Biochemist: What surface does this 93-residue minibinder cover on its target, an HPr domain-containing protein from Domibacillus?

The target is: MFVKTVYISGFMPENATLLVHLASQYVSDIHLEYQNRKVNVKSIMGVLSLGSIKGEMTLTAKGIDEYEAIKAIGAAMESKKTRSA

The starting binder is: NNAGLKNLPPKESKKRFLKFLDYADKLFDKLIAFLAKNLKKVSKKKARKMYLKILDILAKKFSDDAFIQKNIKILKTKKVFGSFYEHVELLAQ

Predicted structure:
């Protein structure tokens, strides 16, 4: 099992489909913890339940590709920024 | 003493929230499959009604959990439904 702390400057519900698609490419079980919520990152309802988030969260992956999964998902979430109008 | 609603300790709250999502996944997976197969026949407005009905079922099932109720309110917003519907459209391709 691989665990990483991820800092998010802004995650919006519009990004949920892309995150779920990315996570679904990996065999590992991937979970994200934010406050008192733990969600399966491969679940659209799980990811949507996060709402709009920023700050610290914990990403965990367990499986044969756990390192690759955490690296990809972590990078994708850390690079997600709210574009100002 | 407000009966019926509680702020659970963090470990217990996290466990119950995961259980809520397990139930939600079971119900919403069926809706997603139905909508993706019937995207031409079911209007977005009707899809939203079905989506909200499932959330009402979940709200009743977890009526004593303040944290889950707060999250269900977020899921009921137009913005979140819009993102859910976009996911259905992607799967229908």
């Amino acid at each position: 099992m691989f665990v990483k702390t991820v800092y998010i400057s802004g995650f919006m519900p519009e990004n949920a489909t892309l995150l779920v698609h990315l996570a679904s490419q990996y065999v590992s079980d991937i979970h994200l913890e934010y406050q008192n919520r733990k969600v399966n990152v491969k679940s659209i309802m799980g990811v949507l339940s996060l709402g709009s988030i920023k700050g610290e969260m914990t990403l965990t992956a367990k499986g044969i590709d756990e390192y690759e999964a955490i690296k990809a998902i972590g990078a994708a979430m850390e690079s997600k920024k709210t574009r100002s109008a | 003493n407000n009966a019926g609603l509680k702020n659970l300790p963090p470990k217990e709250s996290k466990k119950r929230f995961l259980k809520f999502l397990d139930y939600a996944d079971k119900l919403f997976d069926k809706l997603i499959a139905f909508l993706a197969k019937n995207l031409k026949k079911v209007s977005k407005k009707k899809a939203r009604k079905m989506y909200l009905k499932i959330l009402d079922i979940l709200a009743k099932k977890f009526s004593d959990d303040a944290f889950i109720q707060k999250n269900i309110k977020i899921l009921k917003t137009k913005k979140v439904f819009g993102s859910f519907y976009e996911h259905v459209e992607l799967l229908a391709q």

Structural biologist: It covers a largely nonpolar helical patch around target P13, M45, L48 and S49, and neighboring strands bearing the charged E33, R37 and K38. The structures here are computed, so every effect on binding is a prediction, not a measurement.

Biochemist: Binder L75 rests against target M45, L48 and S49. What does L75K do?

Structural biologist: This mutant is predicted to bind more weakly, so leucine stays. No reliable binding arrangement emerges, leaving the lysine's contacts unknown. Burying a charge beside nonpolar side chains is probably costly.

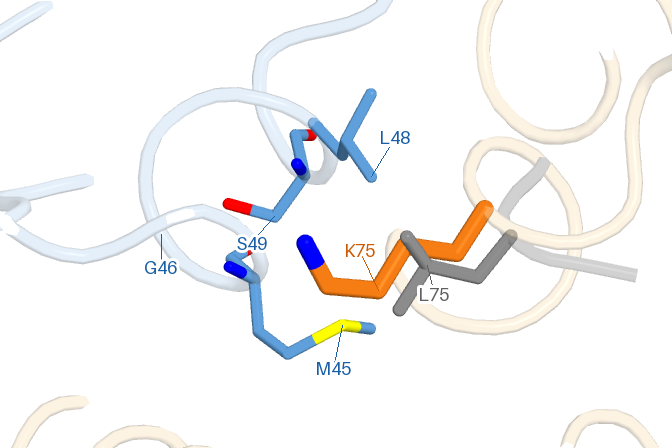
L75K overlaid on the earlier design's pose, with the old side chain gray, the new one orange, and target M45, G46, L48 and S49 blue. These views use one predicted model apiece and draw its polar contacts as dashes; only those that persist from model to model count as bonds in the text.

Biochemist: In the binder's first helix, L21 touches target V39 and G46. How does L21M fare?

Structural biologist: Predicted affinity is higher, and this becomes the working design. Methionine meets target M45 and S49 instead, while binder K14 stops packing against target E33. The flexible, unbranched chain may settle more easily against the helical patch.

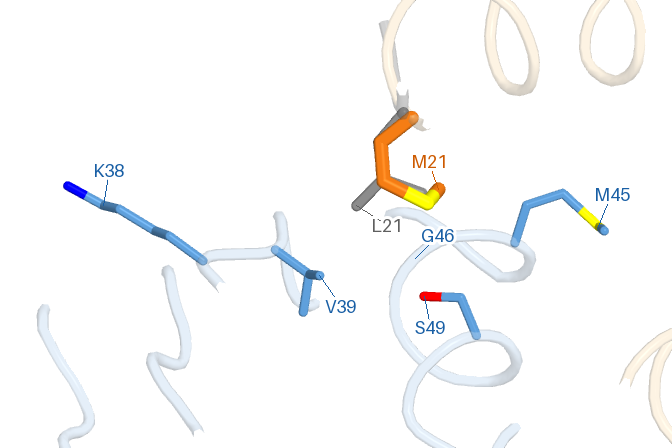
L21M with target V39, M45, G46 and S49.

Biochemist: What about L75I, in that third-helix site against target M45, L48 and S49?

Structural biologist: The calculation disfavors it. Isoleucine keeps only the contact with target S49. Together with the lysine mutant, this suggests that the site needs leucine's shape as well as its nonpolar character.

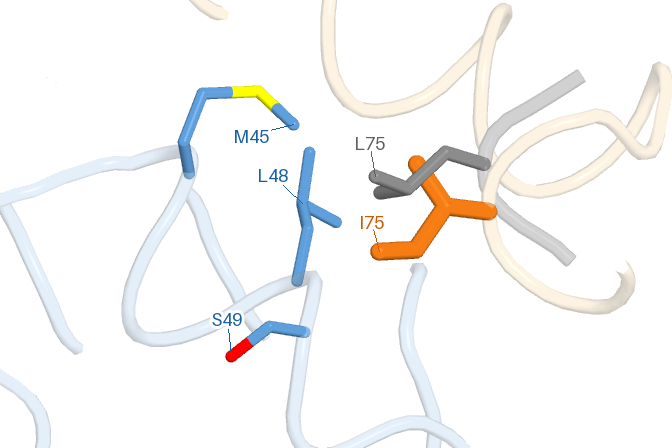
L75I beside target M45, L48 and S49.

Biochemist: In the fourth helix, binder S83 touches target P13 and hydrogen-bonds to the backbone of P13 and E14. What happens with S83L?

Structural biologist: It is predicted to bind much more tightly and joins the working design. Leucine gives up those bonds but packs against target P13, E14 and L48, and the added nonpolar burial probably outweighs the loss. Elsewhere, binder S13 gains a hydrogen bond to the target's N36 backbone, and binder K14 gains packing against target E33 and R37.

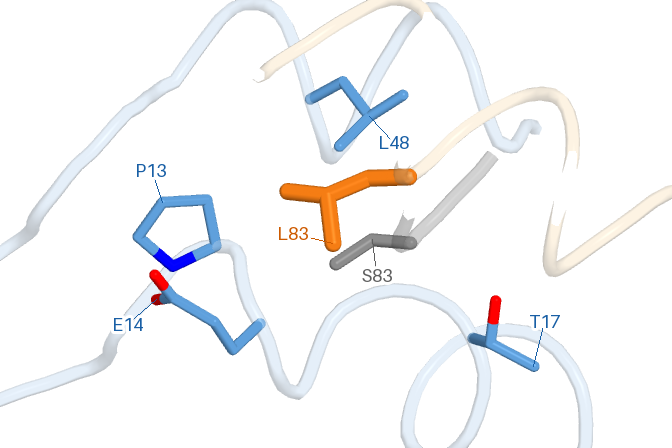
S83L with target P13, E14, T17 and L48.

Biochemist: Binder F17, in the first helix, lies against target R37, V39 and S49. And F17W?

Structural biologist: Predicted affinity is far lower. Tryptophan keeps those partners and hydrogen-bonds to the target's K38 backbone, while binder L90 reaches target H21. However, the contacts just gained by binder S13 and K14 disappear. The larger ring may push that end of the helix out of place.

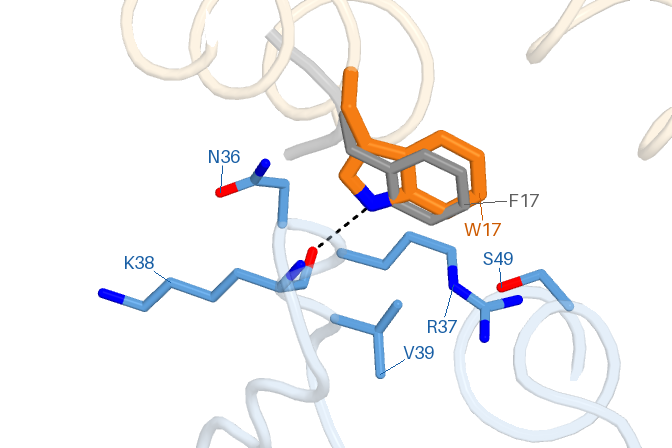
F17W beside target R37, K38, V39 and S49.

Biochemist: Does V80L change anything where the binder's fourth helix touches target L48?

Structural biologist: Predicted affinity is about the same, so valine stays. Leucine also touches target L48, and binder K14 gains a backbone-to-backbone hydrogen bond with target N36. Either nonpolar side chain seems sufficient.

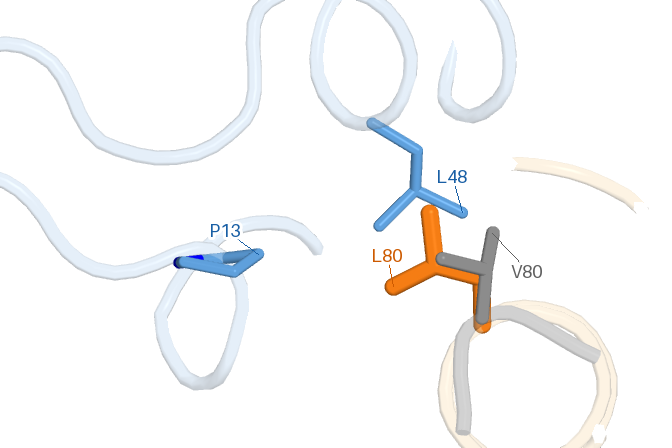
V80L with target P13 and L48.

Biochemist: Binder M21 now contacts target M45, G46 and S49. How does M21Y compare?

Structural biologist: Weaker binding is predicted. Tyrosine retains those contacts and hydrogen-bonds to target S49, but binder F17 and N71 lose their contacts with that serine, and binder L75 loses target L48. The rigid ring probably crowds a space that methionine can adapt to.

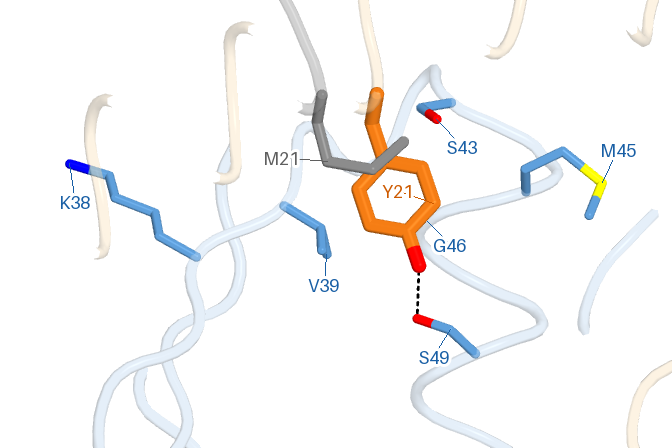
M21Y beside target M45, G46 and S49.

Biochemist: Binder N71, in the third helix, hydrogen-bonds to the backbone of target S49. What follows from N71Y?

Structural biologist: The swap is strongly disfavored by the calculation. Tyrosine trades that bond for packing and a hydrogen bond with target R37. Binder S13 also loses target N36, and binder F17 loses target S49. A compact amide apparently fits where a large ring disturbs the surrounding interface.

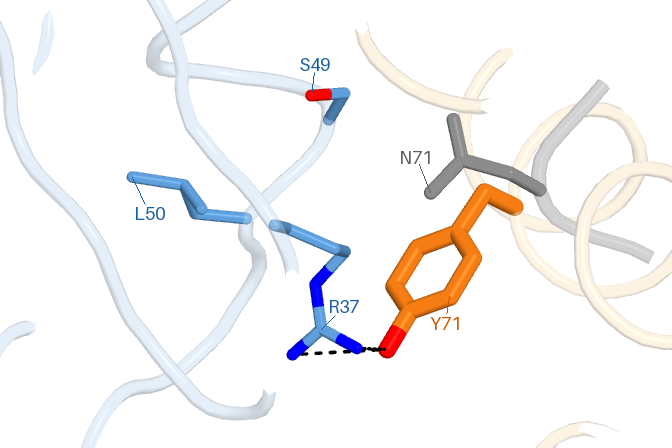
N71Y with target R37, S49 and L50.

Biochemist: First-helix L18 sits on the target's strands at H31, K38 and V39. What about L18I?

Structural biologist: That mutant has lower predicted affinity. Isoleucine touches only target K38, and binder S13 and K14 lose some contacts. Its branch close to the backbone may suit this helix poorly.

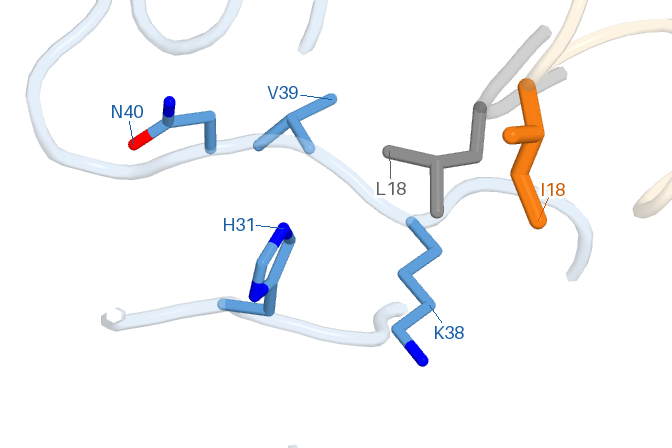
L18I beside target H31, K38, V39 and N40.

Biochemist: Binder F84, in the fourth helix, leans on target M45. What does F84V give?

Structural biologist: It is predicted to bind more weakly. Valine only grazes target M45 and L48, and binder S13 and F67 lose contact with target N36. Valine is probably too short to replace the ring's packing.

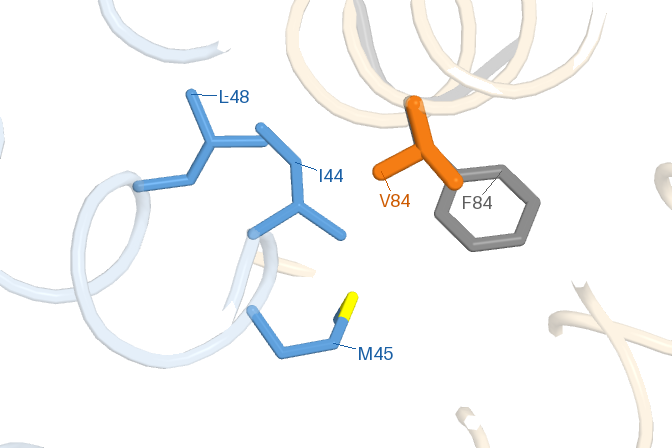
F84V with target I44, M45 and L48.

Biochemist: Back at binder L18, against target H31, K38 and V39, how does L18W do?

Structural biologist: The calculation finds little difference, so leucine remains. Tryptophan adds target N40 to those partners, while binder S13 and K14 lose some contacts. The gains and losses may cancel.

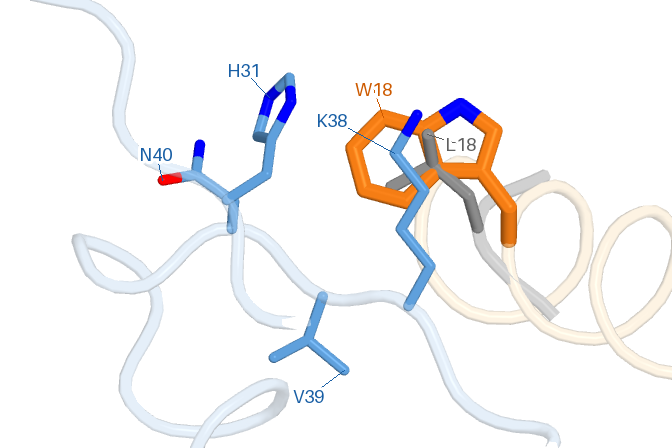
L18W beside target H31, K38, V39 and N40.

Biochemist: First-helix K14 forms a salt bridge with target E33 and packs against it, N36, R37 and K38. And K14R?

Structural biologist: Predicted binding is essentially unchanged, and lysine stays. Arginine preserves all those contacts and adds a hydrogen bond to the target's Q35 backbone. Either long, positive side chain seems to serve.

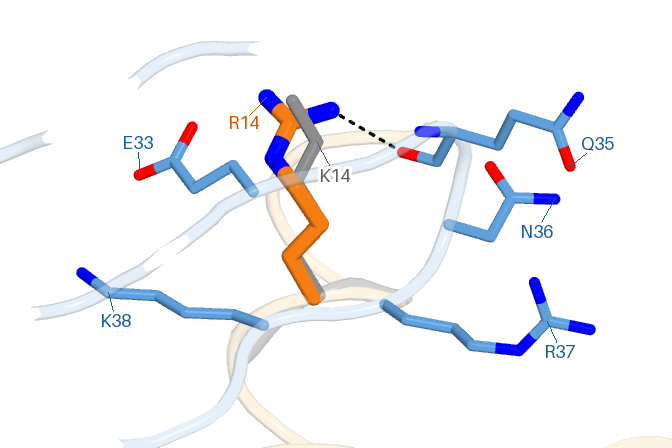
K14R with target E33, Q35, N36, R37 and K38.

Biochemist: What if L18A shortens the side chain facing target H31, K38 and V39?

Structural biologist: Predicted affinity holds about level, and the swap is not carried forward. Alanine makes no consistent target contact, and binder S13 and K14 again lose some of theirs. Packing here therefore seems dispensable, and lost contacts alone don't explain the isoleucine result.

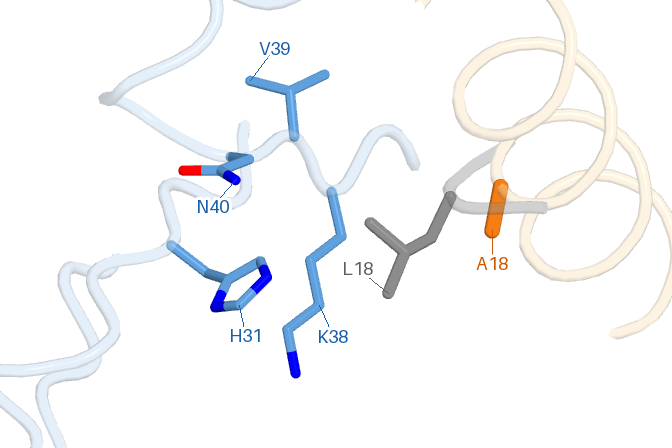
L18A beside target H31, K38, V39 and N40.

Biochemist: Binder V80 rests on target L48. What is the effect of V80S?

Structural biologist: This mutant is predicted to bind much more weakly. Serine scarcely reaches target L48. Binder K79 gains packing against target E14, but binder S13, K14 and F17 all lose contacts. Since leucine is tolerated, the position probably needs nonpolar bulk, which serine lacks.

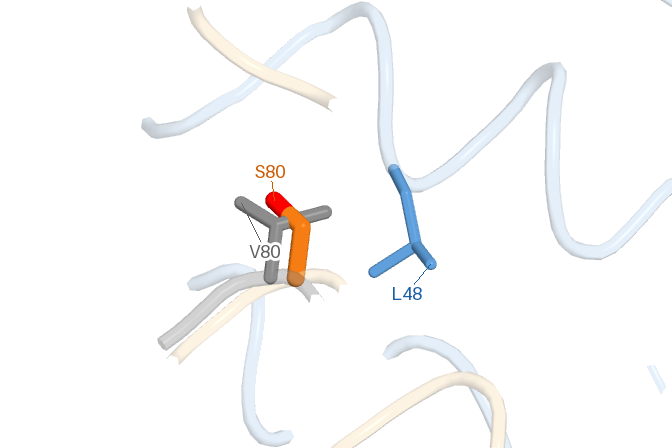
V80S with target L48.

Biochemist: Binder I74, in the third helix, has no consistent target contact. What about I74Y?

Structural biologist: The calculation favors it, and it enters the working design. Tyrosine reaches target G51 in a loop. Glycine has no side chain, so its exposed backbone may offer a surface for the ring.

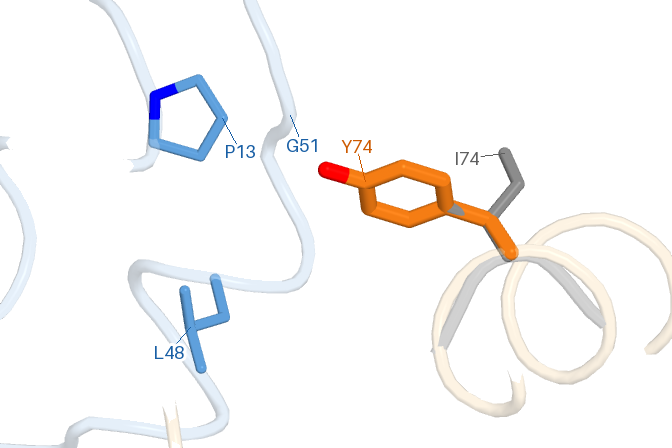
I74Y beside target P13, L48 and G51.

Biochemist: Binder L39 lies in a loop, also without a lasting target contact. How does L39P fare?

Structural biologist: Predicted affinity hardly moves, so leucine is kept. Proline makes no lasting contact either, and the loop presumably accommodates its restricted backbone.

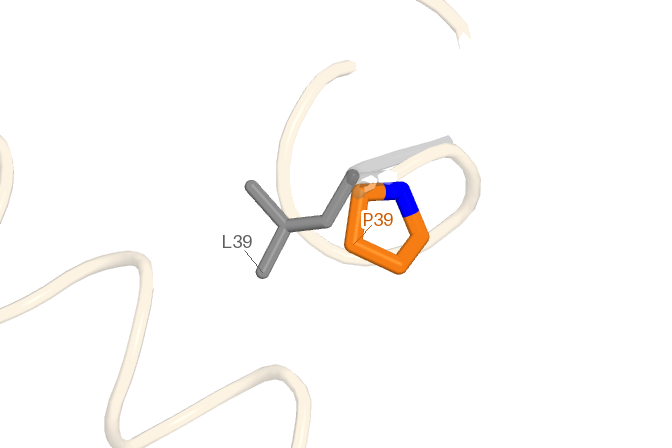
L39P, with no target residue near enough to draw.

Biochemist: Binder L83 packs against target P13, E14 and L48. What happens with L83V?

Structural biologist: Predicted affinity is lower. Valine keeps target L48 and makes a backbone hydrogen bond with target T17, but loses P13 and E14. Binder H87 also loses its hydrogen bond to target T17. Like serine, valine seems too short to span this patch.

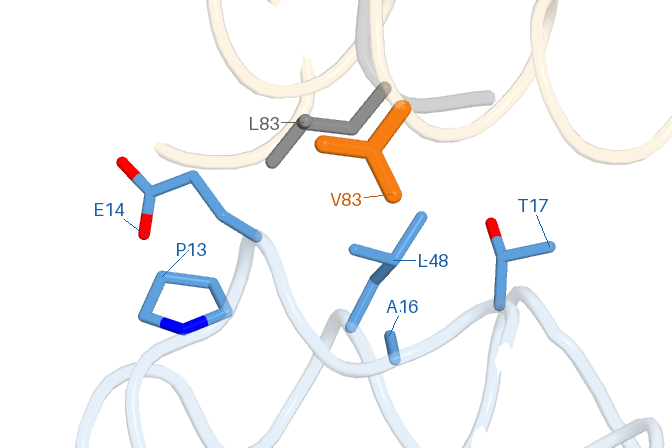
L83V with target P13, E14, T17 and L48.

Biochemist: Which design comes out best overall?

Structural biologist: The one carrying L21M, S83L and I74Y. It is predicted to bind much more tightly than the starting binder, and its interface is modeled with confidence.

Its sequence is: NNAGLKNLPPKESKKRFLKFMDYADKLFDKLIAFLAKNLKKVSKKKARKMYLKILDILAKKFSDDAFIQKNIKYLKTKKVFGLFYEHVELLAQ

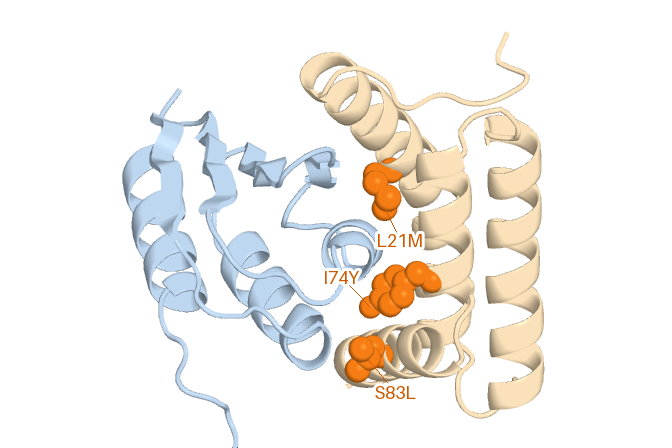
The whole final complex, with the target pale blue, the binder pale orange, and the L21M, I74Y and S83L side chains as orange spheres.

Biochemist: So what does this target want from a binder?

Structural biologist: The predictions favor well-fitted nonpolar side chains over target P13, M45, L48 and S49. On the binder, that means flexible methionine at 21, leucines at 75 and 83, valine or leucine at 80, and phenylalanine at 84, with tyrosine at 74 extending coverage to target G51. They also favor keeping binder F17 against the strands and N71 bonded to the target's S49 backbone. Lysine or arginine at binder position 14 pairs with target E33, while position 18 tolerates very different sizes.

The calculations disfavor charge at binder position 75, serine at 80, short side chains at 83 and 84, and isoleucine at 18 or 75. They also disfavor tryptophan at 17 and tyrosine at 21 or 71, each of which makes a new hydrogen bond while other contacts are lost.